# Fitting an antibody to a response regulatory domain

The binder covers a surface of helices and adjoining loops, where aromatic and aliphatic side chains lie among glycines and charged residues. This surface belongs to the target, a response regulatory domain-containing protein from Actinomycetota. The binder is an antibody Fv.

Target: MSDRQCTVLLYSDDPQVRDRMRLAVGTRPAPDLEVEFVDASTYQEVIRLVDDYEIHLLLLDGEASPGGGLGIARQIKDDRDDAPPTCLVIARAADRWLAAYAEVDATLVHPLDPVTTGTTVAELLRTHAPA

Starting design: VH: EVQLVESGAEVKKPGSSVKVSCKASGYTDDEDITHWVRQAPGQGLEWMGGIGHLYGVTYYAQKFQGRVTITADESTSTAYMELSSLRSEDTAVYYCARNDDDGPFFFEVWGQGTTVTVSS VL: QSALTQPASVSGSLGQSVTISCTGTSSDVVFFWLLSWYQQHPGKAPNLMIYENNRASGVSNRFSGSKSGNTASLTISGLQAEDEADYYCSSLAGPYNIVFGGGTKLTVL

Co-folded model of the target and the binder:
């Protein structure tokens, strides 16, 4: 069986950002990967979904308000030994050093490019075993 | 040990601008952020923004977006905060503050504060 | 309106303990990533006391911080006269937006 079903959590307070994330990733970011999405608009929803469901990747809007993706990414990693991989989307490439402080597994820069986004998501899903 | 020294007190008219300097001495890290925090008379602390020294990236509180400009001159180890279109409610003490080894958003070292008075 | 709420004042007697609370105004915000506490005496710049779960350099072990849910607490034991000051909590609230609580005036009786 070479086709893998993965769940990607999309986090932003802005539904248009979540729509852009969904479109940039696509339901098949690689030939062997089929992705379904779950949406979260708040920190509490992210935590509940990660605790209650098998989430394979978090795609976090670093620009979200009031709870930015940096804080959420750090909290997920701090609280869990086997946390799902995190990808933080930031406004400026020069902010990548802050993403490193949050211990995210990858960063992307707004506006999301489908080729780069799909490649990054596929790599994270392949590199990190299912939780 | 890092020390921060700010420029002297200013008296300004409404509608003008003020530019406060913050000179760092001692060991600094280019991954540090210099922050600006103000305090109106009898009021609490209010974060205005900051500048990361590595790439010159600026961060602004939404309330001040469009009125505040934060810059740095790395050759003189000096950060600047310029607030434009001054109003009487901008009367405050303006502090610069800097993180040290513990993280980018902890205010570990503070300047002495610069009093800016806006009056007609 | 700050995203962090503190009581306007607290008081305690010499040698006693007090706790100052800092509460997020929404349970849906990550309130205590980069939590810190500052002490400010009149006419002086603030001074970092607690950052995350650590005391800042040179700060007495009479000061300790804790958090649970959307509420953080600063506890000061063995109150001394010099502890009389304003106390502020601070945390990240938004992508790169730092907020302070409204401040708590501690009076030592």
């Amino acid at each position: 069986m070479s086709d893998r079903q993965c769940t990607v959590l999309l986090y932003s307070d802005d539904p248009q950002v979540r729509d852009r994330m969904r479109l940039a990733v696509g339901t098949r970011p690689a030939p062997d990967l089929e992705v379904e999405f779950v949406d979260a608009s708040t920190y509490q929803e992210v935590i509940r979904l990660v605790d209650d469901y098998e989430i394979h990747l978090l795609l976090l809007d670093g620009e979200a308000s009031p709870g930015g993706g940096l804080g959420i990414a750090r909290q997920i990693k701090d609280d869990r030994d086997d946390a799902p991989p995190t990808c933080l989307v930031i406004a400026r490439a020069a902010d990548r050093w802050l993403a490193a402080y949050a211990e995210v597994d990858a960063t992307l820069v707004h506006p999301l490019d489908p080729v780069t986004t799909g490649t990054t998501v596929a790599e994270l899903l392949r590199t990190h075993a299912p939780a | 040990e890092v020390q921060l020294v700010e420029s002297g007190a200013e008296v300004k008219k409404p509608g003008s601008s003020v530019k406060v300097s913050c000179k760092a001495s001692g060991y600094t890290d280019d991954e540090d952020i210099t922050h600006w925090v103000r305090q109106a008379p009898g009021q609490g602390l209010e974060w205005m923004g900051g500048i990361g020294h590595l790439y010159g990236v600026t961060y602004y509180a939404q309330k001040f977006q469009g009125r505040v400009t934060i810059t740095a001159d790395e050759s003189t180890s000096t950060a600047y905060m310029e607030l434009s279109s001054l109003r009487s409610e901008d009367t405050a003490v303006y502090y610069c503050a800097r993180n040290d080894d513990d993280g980018p958003f902890f205010f570990e070292v503070w300047g002495q504060g610069t009093t800016v008075t806006v009056s007609s | 309106q700050s995203a962090l709420t503190q009581p306007a004042s607290v008081s305690g007697s010499l040698g006693q303990s007090v706790t100052i609370s800092c509460t997020g105004t929404s349970s849906d915000v990550v309130f205590f990533w980069l939590l810190s506490w500052y002490q400010q005496h009149p006419g002086k710049a603030p001074n970092l006391m607690i950052y995350e779960n650590n005391r800042a350099s040179g700060v007495s072990n009479r000061f300790s911080g804790s958090k649970s849910g959307n509420t953080a607490s600063l506890t000061i034991s063995g109150l001394q006269a010099e502890d009389e000051a304003d106390y502020y909590c601070s945390s990240l609230a938004g992508p790169y937006n730092i907020v302070f609580g409204g401040g708590t005036k501690l009076t030592v009786l």

All structures, gains, losses and neutral effects described here are computational estimates, not measurements. H: and L: mark the binder's heavy and light chains, each numbered sequentially; unprefixed residues are the target's. Each mutant is made from, and compared with, the parent sequence, meaning the best design so far.

## H:Glu31→Trp / H:Pro104→Ile / L:Ser27→Gln

Do these mutations improve complementarity with the target?

Result: No, predicted binding worsens, so the parent sequence stays. H:Pro104 in CDR-H3 rests against Trp97, Leu98 and Tyr101, whereas H:Glu31 only grazes Trp97 and L:Ser27 makes no lasting contact. Disturbing the proline's fit is a plausible cause, but the mutant cannot be placed reliably and no mutation is isolated.

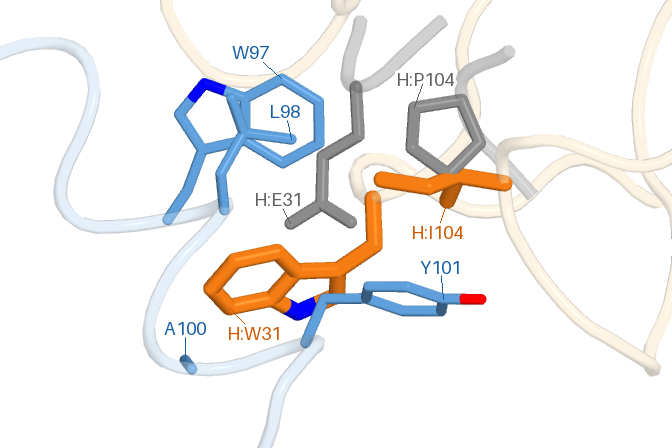
H:Pro104→Ile and H:Glu31→Trp near Trp97, Leu98 and Tyr101, with old side chains gray, new ones orange and target residues blue. Each close-up shows one of several predicted models, with close polar atoms joined by dashes; the text counts only contacts that most of the models share.

## L:Leu34→Phe

Does this mutation strengthen, weaken or preserve binding?

Result: It strengthens binding, by this estimate, and is carried forward. This framework leucine touches Tyr101; phenylalanine reaches Arg74 too, perhaps because its flat ring suits both aromatic and guanidinium groups. Neighboring L:Trp33 gains contact with Tyr43 and a hydrogen bond to the Gly71 backbone, while H:Phe105 trades Leu98 for Leu70.

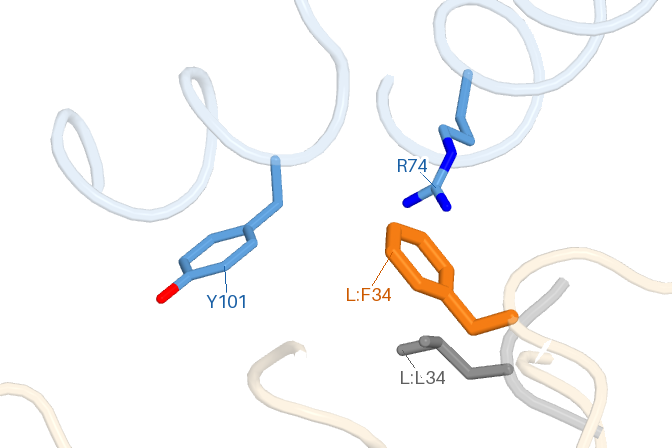
L:Leu34→Phe beside Arg74 and Tyr101.

## H:Ile33→Leu

If this isoleucine becomes leucine, does binding suffer?

Result: Yes, predicted binding suffers, and the mutation is dropped. H:Ile33 in CDR-H1 lies against Trp97. Leucine is similarly hydrophobic but branches farther from the backbone, so shape may matter, although the mutant's placement is uncertain.

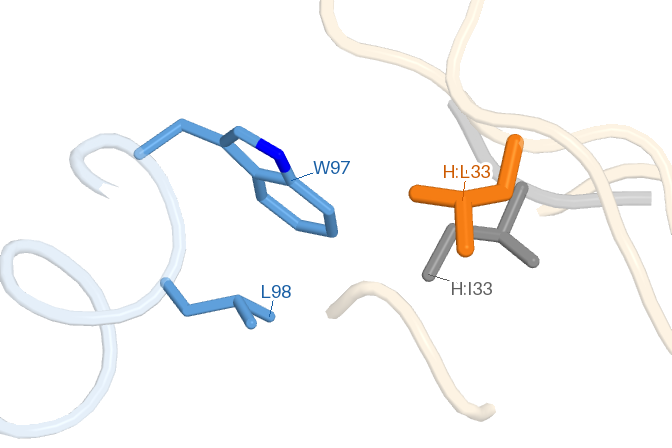
H:Ile33→Leu near Trp97 and Leu98.

## H:Phe105→Leu

Does leucine here make a better fit with the target?

Result: No, modelled binding worsens, and phenylalanine stays. Its ring extends from CDR-H3 to Leu70. The smaller leucine may fill that space less well, though no dependable structure confirms this.

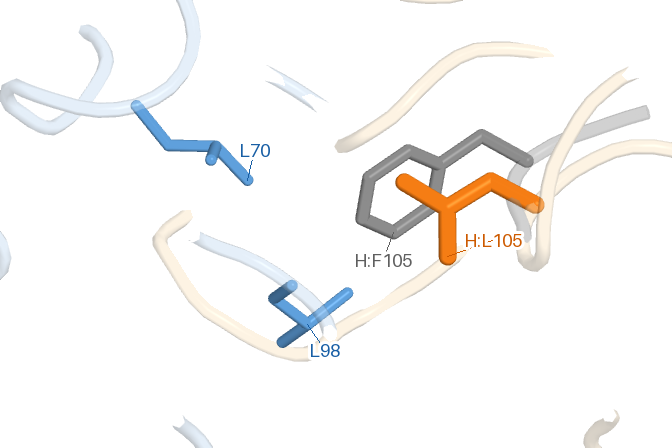
H:Phe105→Leu near Leu70 and Leu98.

## H:Pro104→Asn / L:Glu52→Thr / L:Gly94→Asn

What is your best estimate: stronger, weaker or unchanged binding?

Result: Far weaker, by this estimate, and nothing is kept. In the parent sequence, H:Pro104 meets Trp97, Leu98 and Tyr101, L:Glu52 brushes Arg74, and L:Gly94 shares a backbone hydrogen bond with Pro66. Polar asparagine may suit the proline's hydrophobic surroundings poorly, but the new contacts are unresolved and the effects inseparable.

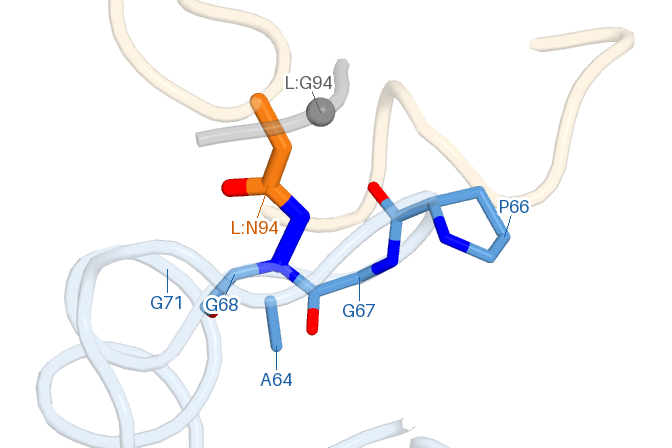
L:Gly94→Asn near Ala64, Pro66 and Gly67.

## H:Tyr59→Met / L:Gly94→Leu / L:Pro95→Asn

Would these three mutations harm binding?

Result: Yes, predicted binding suffers greatly, and all are discarded. H:Tyr59 hydrogen-bonds to Asp95 and touches Leu98, while the two CDR-L3 residues engage Pro66 and Glu63. Methionine lacks tyrosine's hydroxyl, and replacing glycine and proline may reshape the loop. Without a reliable model, either explanation remains possible.

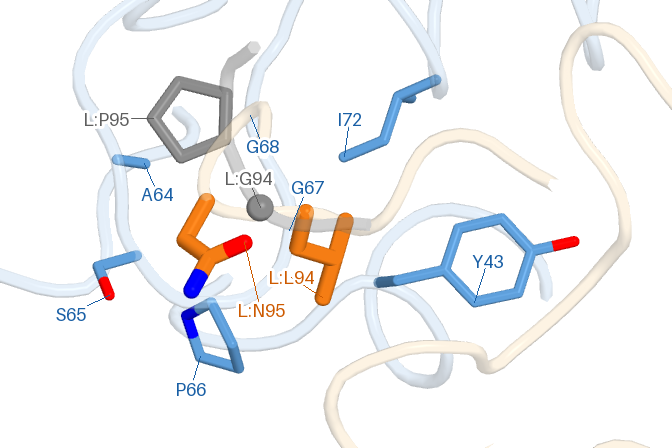
L:Gly94→Leu and L:Pro95→Asn, overlaid on the earlier design's pose, near Ala64, Ser65 and Pro66.

## L:Leu92→Arg

Does arginine here improve complementarity?

Result: No, computed binding worsens sharply, and leucine stays. L:Leu92 in CDR-L3 only grazes Leu70. A long, charged side chain may be hard to accommodate beside that nonpolar residue, though the mutant's contacts cannot be assigned.

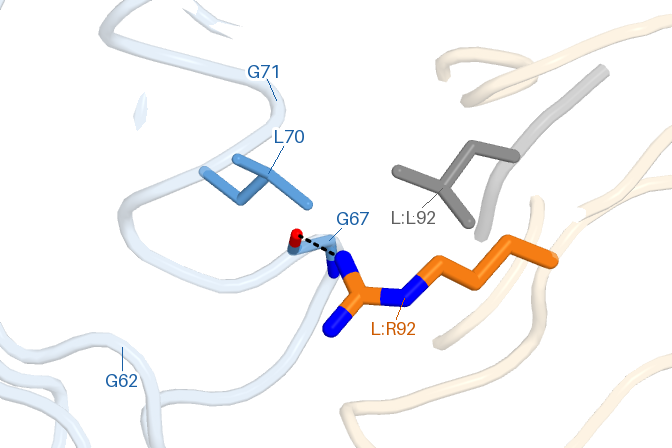
L:Leu92→Arg near Gly67, Leu70 and Gly71.

## H:Gly103→Asp / H:Pro104→Tyr / H:Phe105→Val

Does this CDR-H3 combination strengthen, weaken or preserve binding?

Result: It greatly weakens predicted binding and is set aside. H:Gly103 skims Tyr101, and the next two residues together cover Leu70, Trp97, Leu98 and Tyr101. Adding charge and redistributing bulk may spoil that fit, but no trustworthy arrangement emerges to show how.

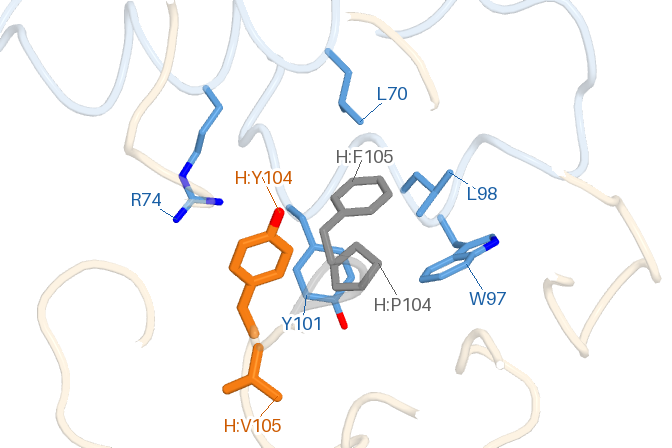
H:Pro104→Tyr and H:Phe105→Val, overlaid on the earlier design's pose, near Leu70, Trp97, Leu98 and Tyr101.

## L:Leu92→Gln

If glutamine takes this position, does binding suffer?

Result: Yes, modelled binding suffers, and leucine again stays. What replaces its light touch on Leu70 is unresolved. Since neutral glutamine also loses ground, charge alone seems insufficient to explain this position; leucine's shape and nonpolar character may both count.

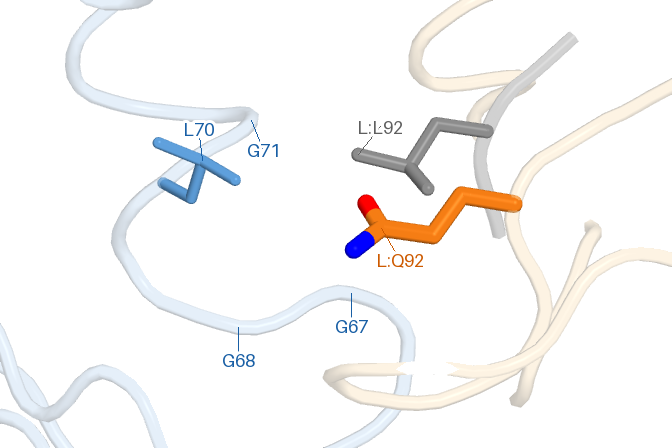
L:Leu92→Gln near Gly68, Leu70 and Gly71.

## H:Tyr55→Arg / L:Asp28→Phe / L:Leu92→Trp

Do these mutations improve the fit at the interface?

Result: No, predicted binding is far worse, and none is retained. H:Tyr55 leans on Ala94, L:Asp28 skims Gln44 and Pro66, and L:Leu92 brushes Leu70. Tryptophan may be too bulky for the leucine's place, but three changes and an uncertain structure leave the cause open.

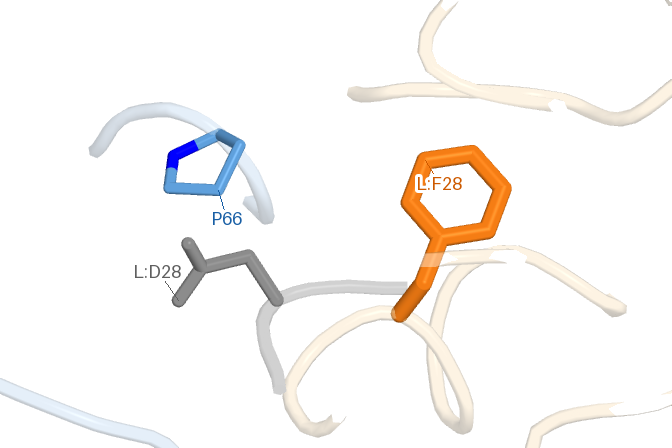
L:Asp28→Phe beside Pro66.

## H:Gly52→Asn / L:Phe31→Leu / L:Pro95→Leu

Would you expect stronger, weaker or unchanged binding?

Result: Much stronger, by this estimate, and the mutant becomes the parent sequence. H:Asn52 reaches Trp97, where glycine has no lasting contact, and L:Leu31 touches Tyr43 as phenylalanine does. L:Leu95 exchanges proline's Glu63 contact for Asp95 and Leu98.

H:Tyr59 gains a hydrogen bond to Trp97 and settles against it and Asp95. It and H:Pro104 both lose Leu98, and H:Tyr55 loses Ala94. Closer enclosure of Trp97 may explain the gain, but no single mutation can take the credit.

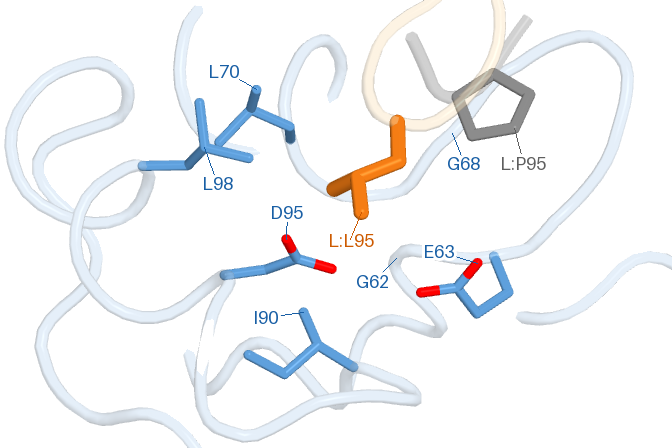
L:Pro95→Leu near Gly62, Glu63, Asp95 and Leu98.

## H:Tyr59→Phe

Does binding suffer if this tyrosine loses its hydroxyl?

Result: Yes, predicted binding suffers, so tyrosine stays. From CDR-H2 it hydrogen-bonds to Asp95 and Trp97, whereas phenylalanine only grazes Arg92 and Trp97. L:Tyr96 takes over both bonding partners, but the bond between L:Gly94 and Pro66 disappears. The hydroxyl apparently helps align the wider interface.

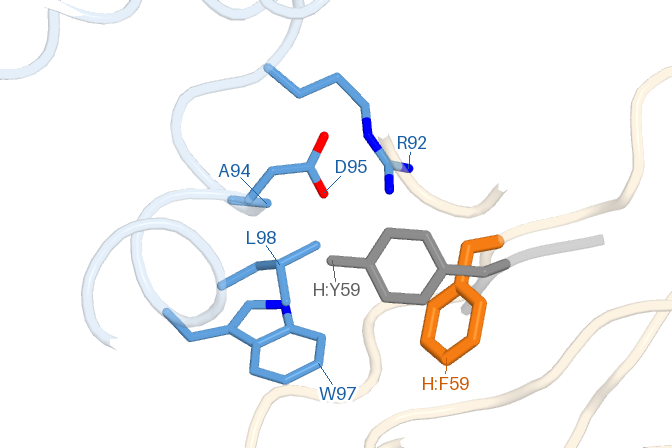
H:Tyr59→Phe near Arg92, Asp95 and Trp97.

## L:Gly94→His

Does histidine here improve complementarity?

Result: No, computed binding worsens, and glycine stays. Histidine touches Glu63 but forfeits the backbone hydrogen bond with Pro66, and L:Leu95 loses Asp95. Glycine probably permits a close backbone approach, consistent with the losses in the combinations carrying asparagine or leucine here.

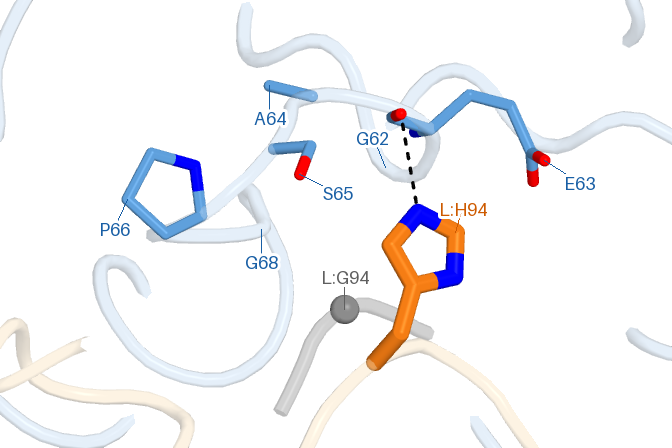
L:Gly94→His near Glu63 and Pro66.

## H:Val57→Leu / L:Glu52→Asp / L:Tyr96→His

Do these mutations strengthen, weaken or preserve binding?

Result: They weaken it greatly, by this estimate, and are dropped. H:Leu57 keeps valine's Ala94 contact and adds Arg92. L:Glu52 in CDR-L2 now forms a salt bridge with Arg74, which the shorter aspartate loses. L:Tyr96 lies against Trp97 and Leu98, whereas histidine makes only glancing contacts. Reduced reach at either light-chain position could contribute, as could the accompanying loss of the Pro66 hydrogen bond.

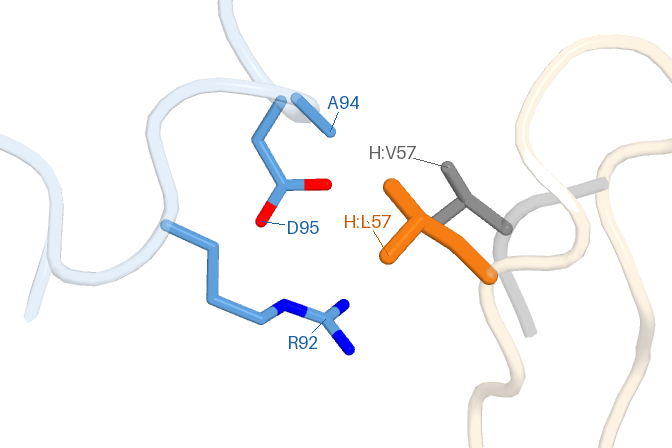
H:Val57→Leu near Arg92, Ala94 and Asp95.

## L:Val29→Ser

If this CDR-L1 valine becomes serine, does binding suffer?

Result: No, predicted binding actually improves, and serine is carried forward. Valine makes no consistent contact, and serine just brushes Tyr43. Elsewhere, H:Phe105 gains Tyr101 and L:Tyr96 loses Trp97. These contacts do not clearly explain the improvement.

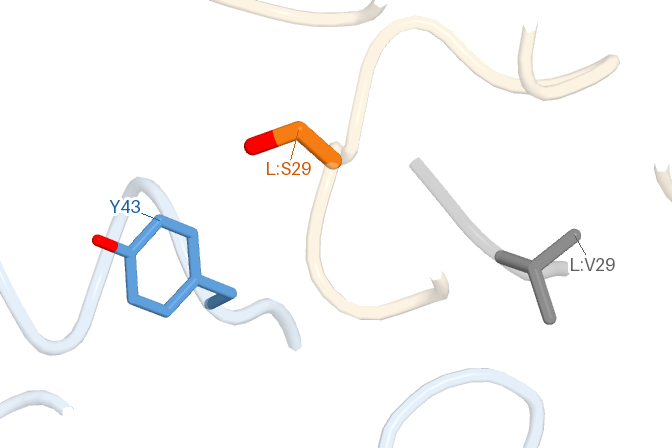
L:Val29→Ser beside Tyr43, with the old binder overlaid on the new pose.

## H:Val57→Thr

Does threonine here make a better fit?

Result: No, modelled binding is essentially unchanged, and valine stays. Both side chains rest on Ala94, and L:Phe34 picks up Tyr101 in the mutant. Threonine shares valine's branched shape, which may be enough at this CDR-H2 position.

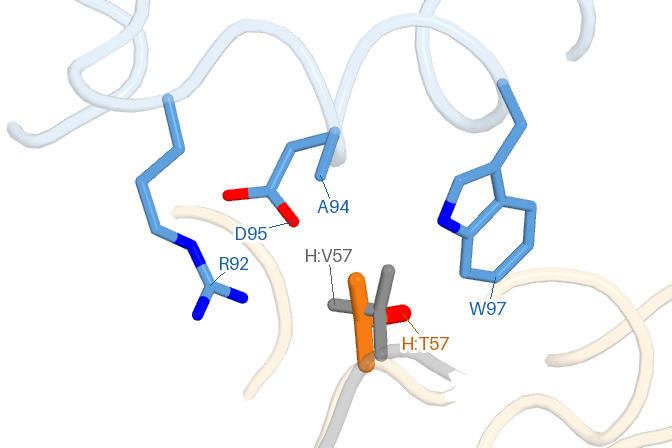
H:Val57→Thr near Arg92 and Ala94.

## L:Tyr96→Lys

What is your best estimate: does lysine strengthen, weaken or preserve binding?

Result: It greatly weakens predicted binding, so tyrosine stays. Lysine trades tyrosine's Leu98 contact for salt bridges with Glu63 and Asp95, but sits near the positive Arg92. H:Phe105 also loses Leu70 and Tyr101. Repulsion and lost hydrophobic packing plausibly outweigh the new ion pairs.

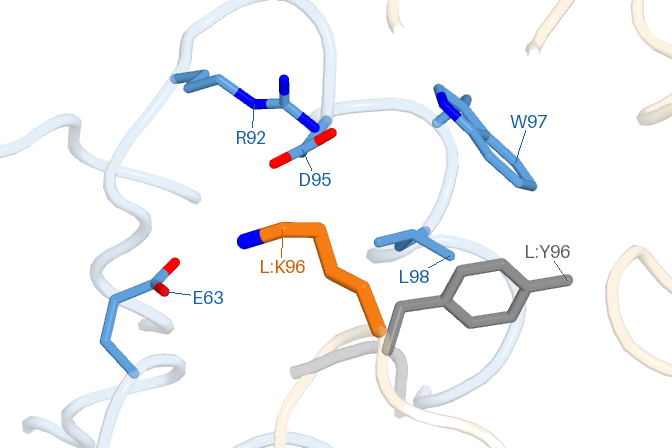
L:Tyr96→Lys near Glu63, Arg92, Asp95 and Leu98.

## What this target wants from a binder

The best design combines H:Gly52→Asn / L:Val29→Ser / L:Phe31→Leu / L:Leu34→Phe / L:Pro95→Leu. It is predicted to bind far better than the start, with a confidently modelled interface.

Final design: VH: EVQLVESGAEVKKPGSSVKVSCKASGYTDDEDITHWVRQAPGQGLEWMGGINHLYGVTYYAQKFQGRVTITADESTSTAYMELSSLRSEDTAVYYCARNDDDGPFFFEVWGQGTTVTVSS VL: QSALTQPASVSGSLGQSVTISCTGTSSDSVLFWFLSWYQQHPGKAPNLMIYENNRASGVSNRFSGSKSGNTASLTISGLQAEDEADYYCSSLAGLYNIVFGGGTKLTVL

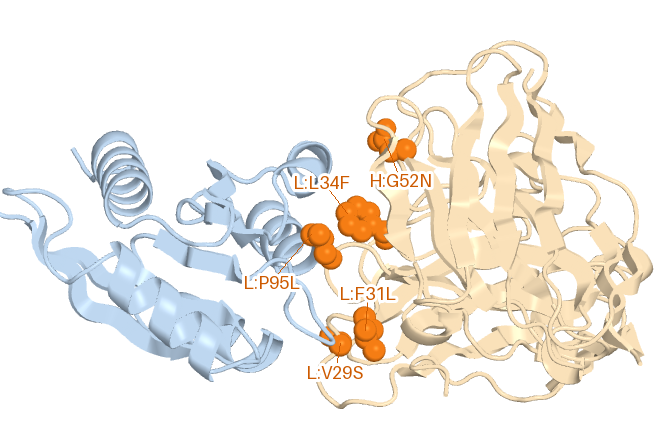
The final complex, with the target pale blue, the binder pale orange and side chains differing from the start as orange spheres.

The predictions favor closely shaped hydrophobic cover over Leu70, Trp97, Leu98 and Tyr101: branched H:Ile33, compact H:Pro104, and aromatic H:Phe105 and L:Tyr96. H:Asn52 and L:Leu95 add contacts there, though they are supported only as a group with L:Leu31.

They also favor specific polar partners: the H:Tyr59 hydroxyl for Asp95 and Trp97, and the L:Gly94 backbone for Pro66. Arg74 appears best served by the L:Phe34 ring and, less certainly, the reach of L:Glu52. Small, polar L:Ser29 is preferred over valine, while H:Val57 tolerates threonine.

The predictions argue against polar or charged replacements for L:Leu92, adding a side chain at L:Gly94, shrinking H:Phe105, and trading the L:Tyr96 ring for a positive charge beside Arg92.